The target is an NAD(P)-binding domain protein from Sordariomycetes.

Target sequence: MATPVPVASLGRDAKVSEAVRERLLPDYDVVHTCLDLSAAEVELPALFAGDLTIANAAGLGSNVSKPAGERAVPKIVLFGGDIPDDEVSRVTAAIRARTPSIRSIKVSKLDVLKAGGLGPNPDVIAKVYRKKIAKEEA

Starting minibinder sequence: SGLTPEEREERIRELEFRLEETKRSRRKFIREFRAFYRELRRRLRESGDRRERRRLRLRIRALLEHKVEMMKSYKGTIRELRRKIRELRQ

This is the structural model for those sequences.
């Protein structure tokens, strides 16, 4: 009955993001999801630095339904496969400017194809995330 | 009209860093794409099973479509970054 490891994400599709969150439980809890770069560049650096009152423009992730005092600070940032590498670098750098030790993980569309998926399959995406996190890619 | 010379130079350095990171990412993607494409082609050559061959052809098609999409994305990002750098150097 271990407590899920809190993580945050940037993706482009709310339904895929929610489905992936469901499949990462119980090991990982996606507490906060952004759906666009502008939100991610503002919300994620603050959240990783401990600001549990930061707005959640997309309204996605388990922190949304909790009062600020019960929210979790994420340890890992996850990026969806349709997030350009430049944007991954920008958001990761912005987070690390305030919280240098965070892990940054991307599951690319190439990773999904290698794992046997043909499109945004939440089961395959979650499996690849779990594999990458376990390899301690920080 | 809003940036000091020092701010402009720092902005240029930031953009140049992002440009080089994008080029590096493109090279990594091409390398990984080619390795996986060769593997899928090898499996297709070696497979006698009709179902497996059909699945491999679908995966190869998806991979090729993804390559086109990614190359367009890298091209667009590189073009935009170069344009921004050029404007600041005015």
């Amino acid at each position: 009955m271990a407590t899920p490891v809190p993580v945050a994400s940037l993706g482009r599709d709310a339904k895929v993001s929610e489905a992936v969150r469901e499949r990462l439980l119980p090991d990982y809890d996606v507490v906060h999801t952004c759906l666009d770069l502008s939100a991610a560049e503002v919300e994620l650096p603050a959240l990783f630095a401990g600001d549990l009152t930061i707005a959640n423009a997309a309204g996605l992730g388990s922190n949304v339904s909790k009062p600020a005092g019960e929210r979790a600070v994420p340890k890992i940032v996850l990026f969806g496969g349709d997030i350009p590498d430049d944007e991954v670098s920008r958001v990761t750098a912005a987070i690390r400017a305030r919280t240098p030790s965070i892990r940054s993980i991307k599951v690319s569309k190439l990773d999904v194809l290698k794992a046997g998926g043909l499109g945004p399959n939440p089961d395959v995406i979650a499996k690849v995330y779990r594999k990458k996190i376990a390899k301690e890619e920080a | 009209s809003g940036l000091t010379p020092e701010e402009r130079e720092e902005r240029i350095r930031e953009l140049e860093f992002r440009l080089e990171e994008t080029k590096r990412s493109r090279r990594k993607f091409i390398r990984e794409f080619r390795a996986f494409y060769r593997e899928l082609r090898r499996r297709l050559r070696e497979s006698g099973d009709r179902r497996e061959r059909r699945r491999l052809r679908l995966r190869i098609r998806a991979l090729l479509e993804h390559k086109v999409e990614m190359m367009k994305s890298y091209k667009g990002t590189i073009r935009e970054l170069r344009r921004k750098i050029r404007e600041l150097r005015q």

The structures and outcomes described here are all computed, and none has been measured experimentally.

The first variant, S25K/L63I, has lower predicted affinity than the starting design. On the binder's first helix, S25 rests against target D85, whereas lysine only grazes target S89. On the second helix, I63 keeps leucine's contact with target L113 and adds L110. Binder Y74 also loses its hydrogen bond to D85, so a poorer fit around that aspartate may be the cost, though the two replacements cannot be separated.

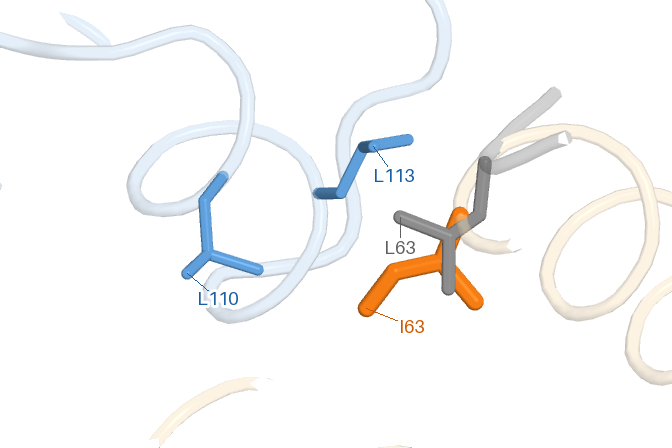
L63I beside target L110 and L113, with the old side chain in gray, the new one in orange and target residues in blue. Here and below, any dashes link polar atoms that lie close in one sampled model; the text goes by what most predictions agree on, which may be fewer bonds.

With L58W/S73A, the modelled interface deteriorates sharply. In the parent, these second-helix residues only brush the target, L58 at L118 and S73 at P84. The variant cannot be placed reliably, so there are no new contacts to explain the loss.

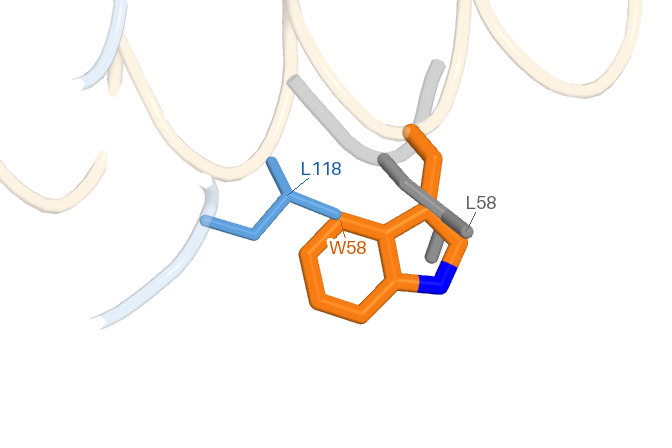
L58W next to target L118.

F36A/L58M is predicted to be very harmful, and no dependable binding mode emerges. Binder F36 lies against target L113 and K114, a surface alanine is too short to cover. That is a plausible cause, but L58 changes too.

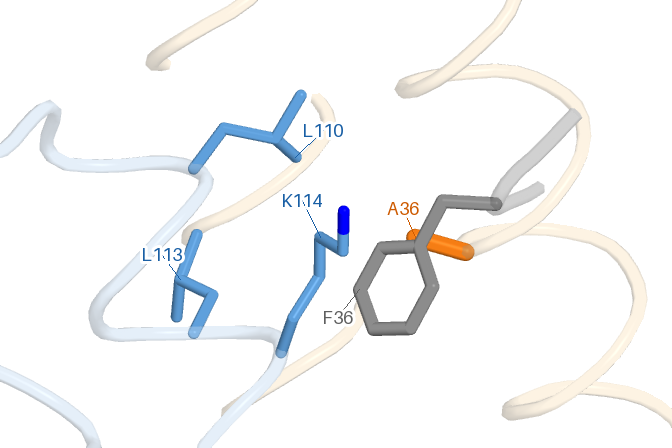
F36A with target L110, L113 and K114.

Predicted affinity decreases steeply with E32F alone. This first-helix glutamate makes only glancing contact with target L110 and K114. With phenylalanine the complex becomes uncertain, suggesting that a hydrophobic ring suits this edge of the interface poorly.

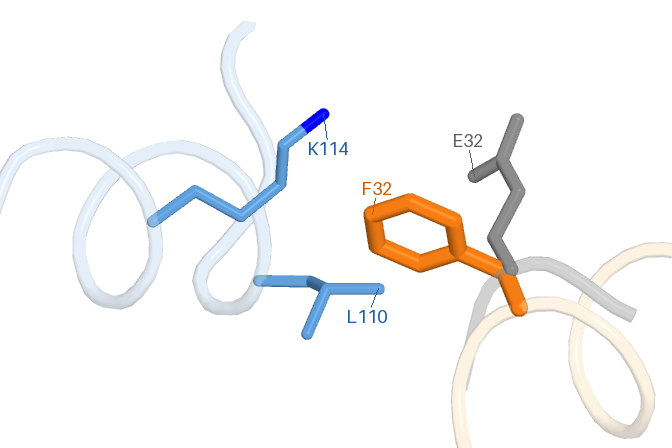
E32F near target L110 and K114.

E32D is predicted to be harmless, though no improvement, and the parent stays. Aspartate keeps the negative charge and the same light contacts with target L110 and K114, so glutamate's extra length seems dispensable.

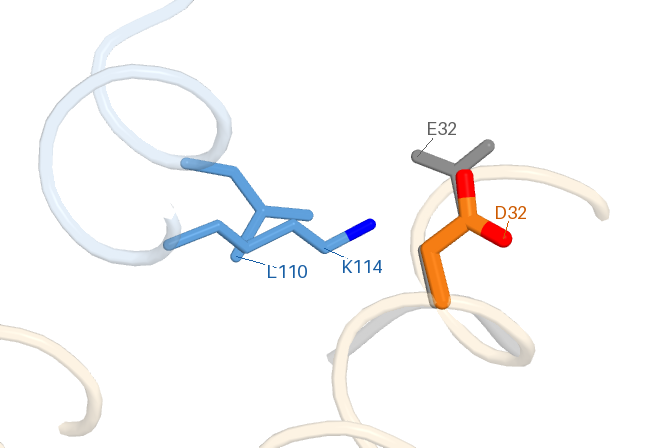
E32D alongside target L110 and K114.

For E32Q/A62E, the modelled interaction gets weaker. Q32 settles against target L110, while E62 presses on target L113 and L118, which alanine only skimmed, and hydrogen-bonds to the backbone of G119. The added contacts do not pay off. Placing a carboxylate among leucines may be costly, as may removing the charge at 32.

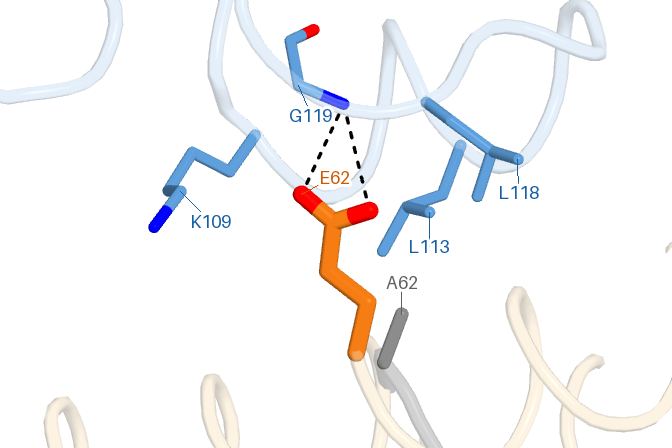
A62E among target K109, L113, L118 and G119.

E32M makes predicted affinity much lower, leaving no trustworthy placement on the target. Methionine is flexible, yet it fares like phenylalanine, which points to lost polarity near target K114 more than to the ring's shape.

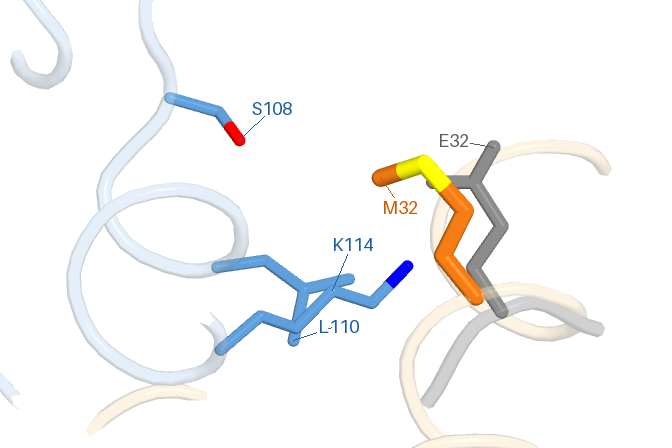
E32M, overlaid on the earlier design's pose, with target S108, L110 and K114.

With E69A, predicted affinity decreases. This second-helix glutamate forms a salt bridge with target K109, and alanine makes no lasting contact. Binder F29 and H66 also slip off target L110 as F36 moves onto it, so the bridge may help position the neighbouring side chains.

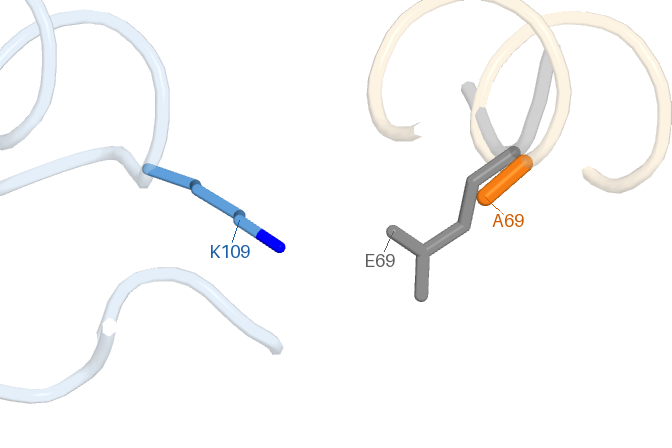
E69A opposite target K109.

A62V improves the modelled interface, and this variant becomes the parent. Where alanine hardly reached target L113 and L118, valine sits against L113. Its two methyl groups probably fill a small hydrophobic gap without bringing in a charge, as glutamate did.

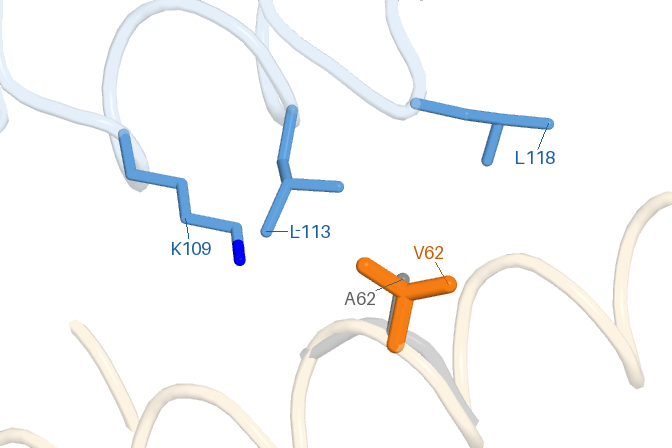
A62V with target K109, L113 and L118.

After R59N/H66R, the modelled interaction is far weaker and the binder's position is uncertain. In the parent, R59 hydrogen-bonds to the backbone of target L113 and leans on L118, while H66 lies against target K109 and L110. Asparagine may be too short for the first job, and arginine at 66 puts a positive charge beside a lysine; either could be responsible.

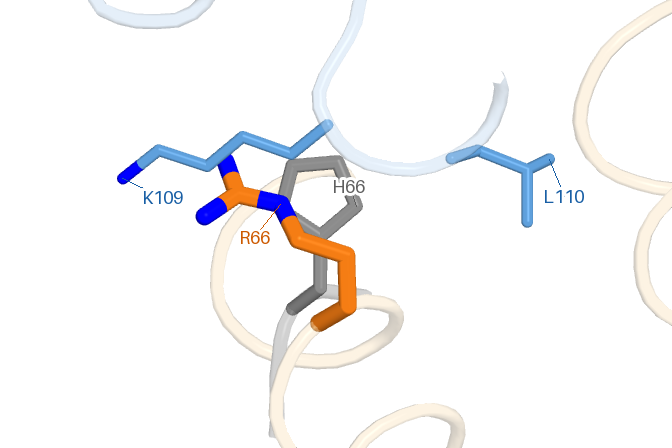
H66R beside target K109 and L110.

E20R/S25F raises predicted affinity, and both replacements are carried forward. Binder position 20 has no persistent target contact with either side chain. F25 rests on target D85 as serine did, but offers a broader surface. That makes it the likelier contributor, although neither replacement is tried alone and the charge reversal could matter.

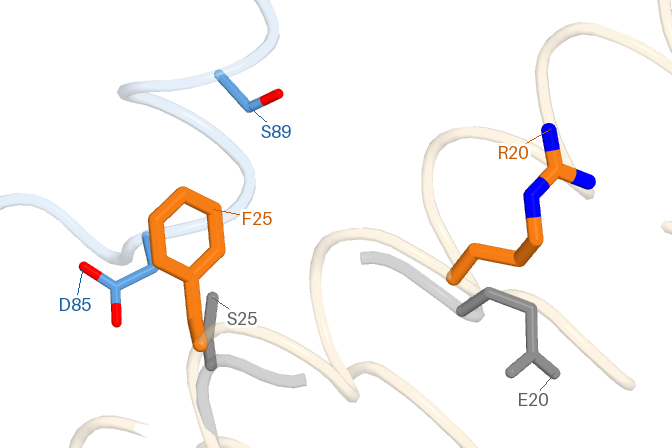
S25F and E20R, with target D85 and S89.

The modelled interface deteriorates badly with E32I/L58I, which yields no credible arrangement of the complex. In the current parent, E32 still grazes target L110 and K114, and L58 now sits against target L118. The result fits the earlier hydrophobic replacements at 32, so it says little about isoleucine at 58.

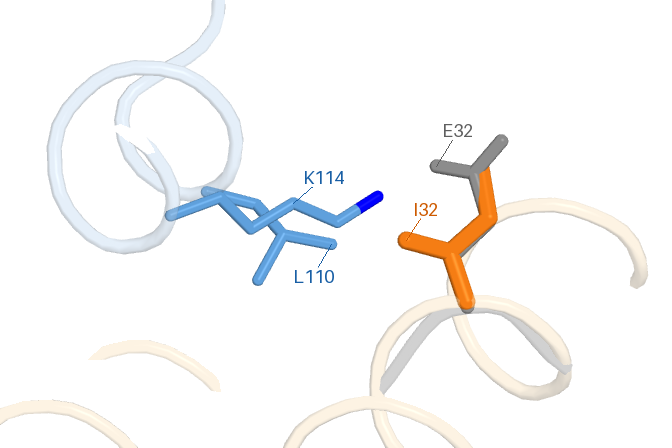
E32I, superimposed on the earlier design's pose, near target L110 and K114.

R54A leaves predicted affinity essentially unchanged and is not kept. Neither arginine nor alanine at this second-helix position engages the target consistently.

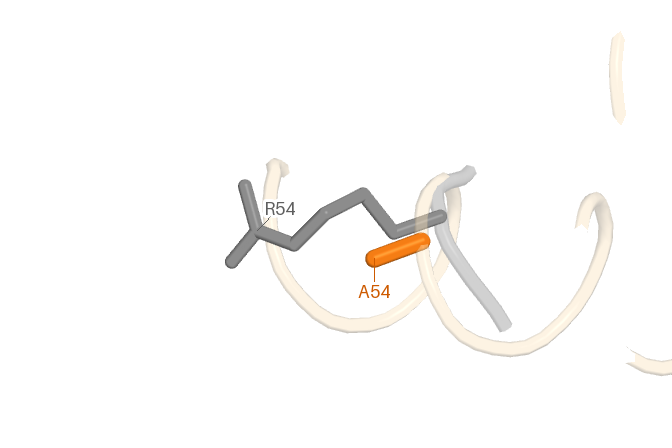
R54A, with no target residue close enough to be drawn.

R18Y is predicted to be harmful. On the first helix, R18 forms a salt bridge with target D86 and lies along target R90, despite their shared charge. Tyrosine contacts R90 and S89 but gives up the bridge, which appears to be worth more than the added packing.

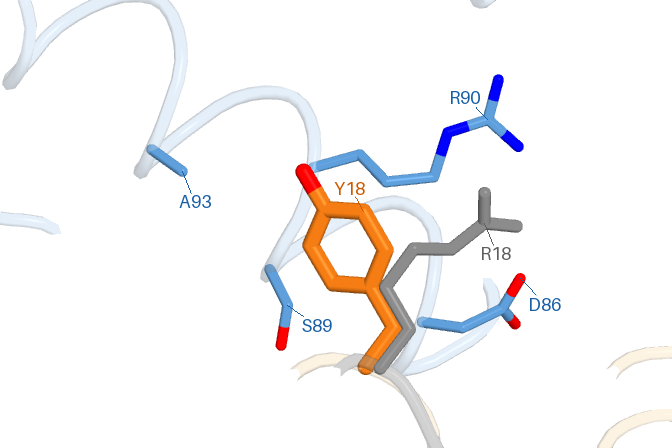
R18Y with target D86, S89, R90 and A93.

With R18F/M70P, predicted affinity is far lower. F18 lies against target S89, R90 and A93, again without the bridge to D86. Proline loses methionine's faint contact with target D85 and may distort the second helix, which could explain a larger loss than with R18Y. Elsewhere, binder L58 leaves target L118, and binder E32 approaches the similarly charged target D111.

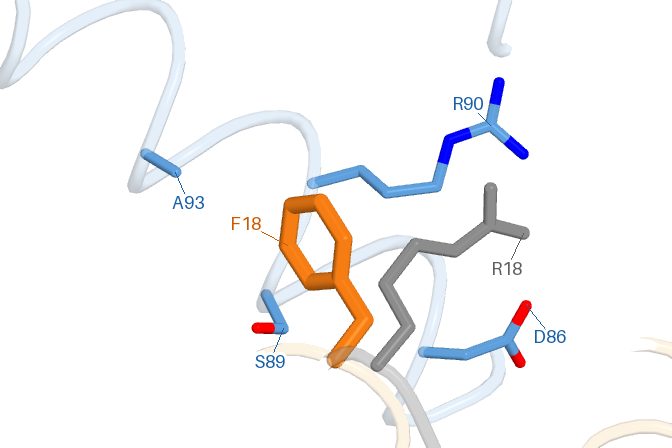
R18F among target D86, S89, R90 and A93.

E10A makes no appreciable difference to the modelled interaction, so the parent is retained. This first-helix position has no regular contact with the target before or after.

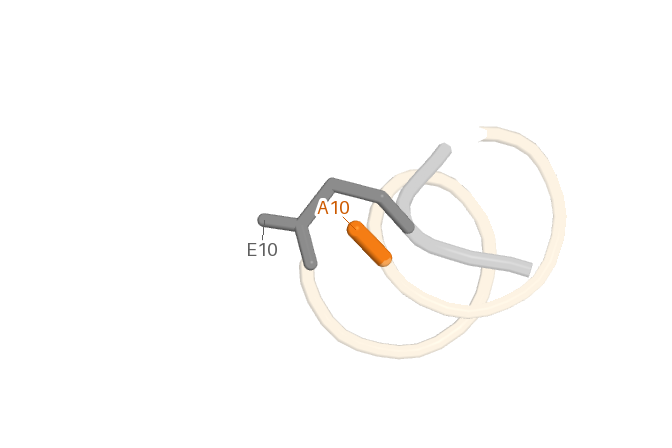
E10A, with no target residue near enough to appear.

With H66I, the modelled interaction gets stronger, and the replacement is kept. Histidine in this parent lies against target K109 alone; isoleucine reaches both K109 and L113, plausibly suiting the lysine's aliphatic stem and the leucine. Binder R59 now also leans on L113, and binder E69 rests against K109, though it comes close to the negatively charged target D82.

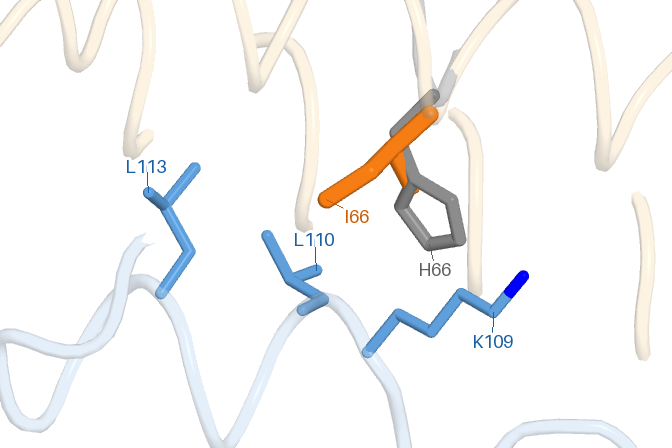
H66I with target K109, L110 and L113.

R18E/E32S lowers predicted affinity. S32 gains a hydrogen bond to target K114, but E18 loses arginine's hold on target D86 and R90. Although glutamate might have paired with R90, it forms no stable contact. The missing D86 bridge is the likely cost, consistent with the other replacements at 18, but the effect of serine is not isolated.

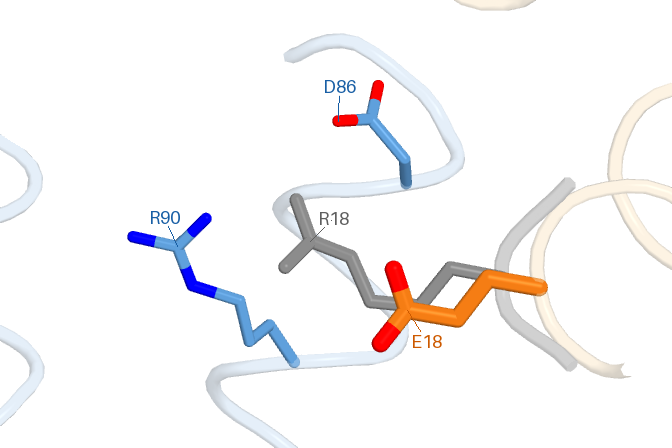
R18E near target D86 and R90.

The best design overall is E20R/S25F/A62V/H66I. Its predicted affinity is much higher than the starting design's, and its interface is modelled with confidence.

Final sequence: SGLTPEEREERIRELEFRLRETKRFRRKFIREFRAFYRELRRRLRESGDRRERRRLRLRIRVLLEIKVEMMKSYKGTIRELRRKIRELRQ

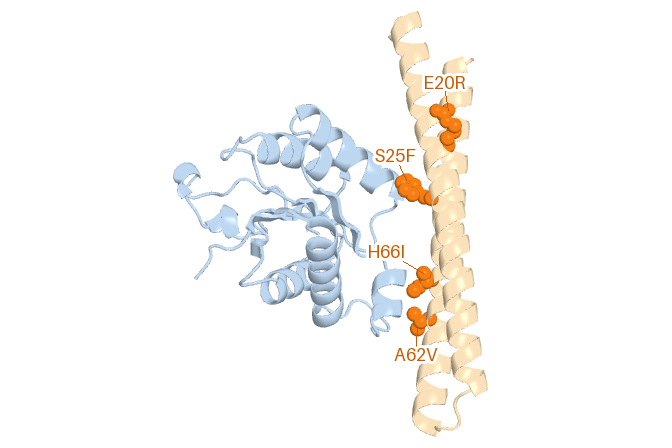
The whole final complex, with the target in pale blue, the binder in pale orange and side chains that differ from the start as orange spheres.

The predictions favor a binder that covers target L113 with hydrophobic side chains and pairs with the charges on either side. Binder F36, V62, L63 and I66 gather on that leucine, with F29 on target L110 and R59 hydrogen-bonded to the L113 backbone. The clearest gains come from compact, branched aliphatic residues at 62 and 66. The models also prefer arginine at 18 for target D86 and glutamate at 69 for target K109. Binder F25 and Y74 cover target D85, the tyrosine adding a hydrogen bond, and T77 rests on D86.

Position 32 does best with an acidic side chain, and hydrophobic residues there are the clearest thing to avoid, along with trading either salt bridge away. Shortening F36 or R59, replacing L58, and introducing glutamate at 62, arginine at 66 or proline at 70 all look risky, though each is seen only alongside another replacement. Positions 10 and 54, which make no steady contact, accept alanine with little predicted effect.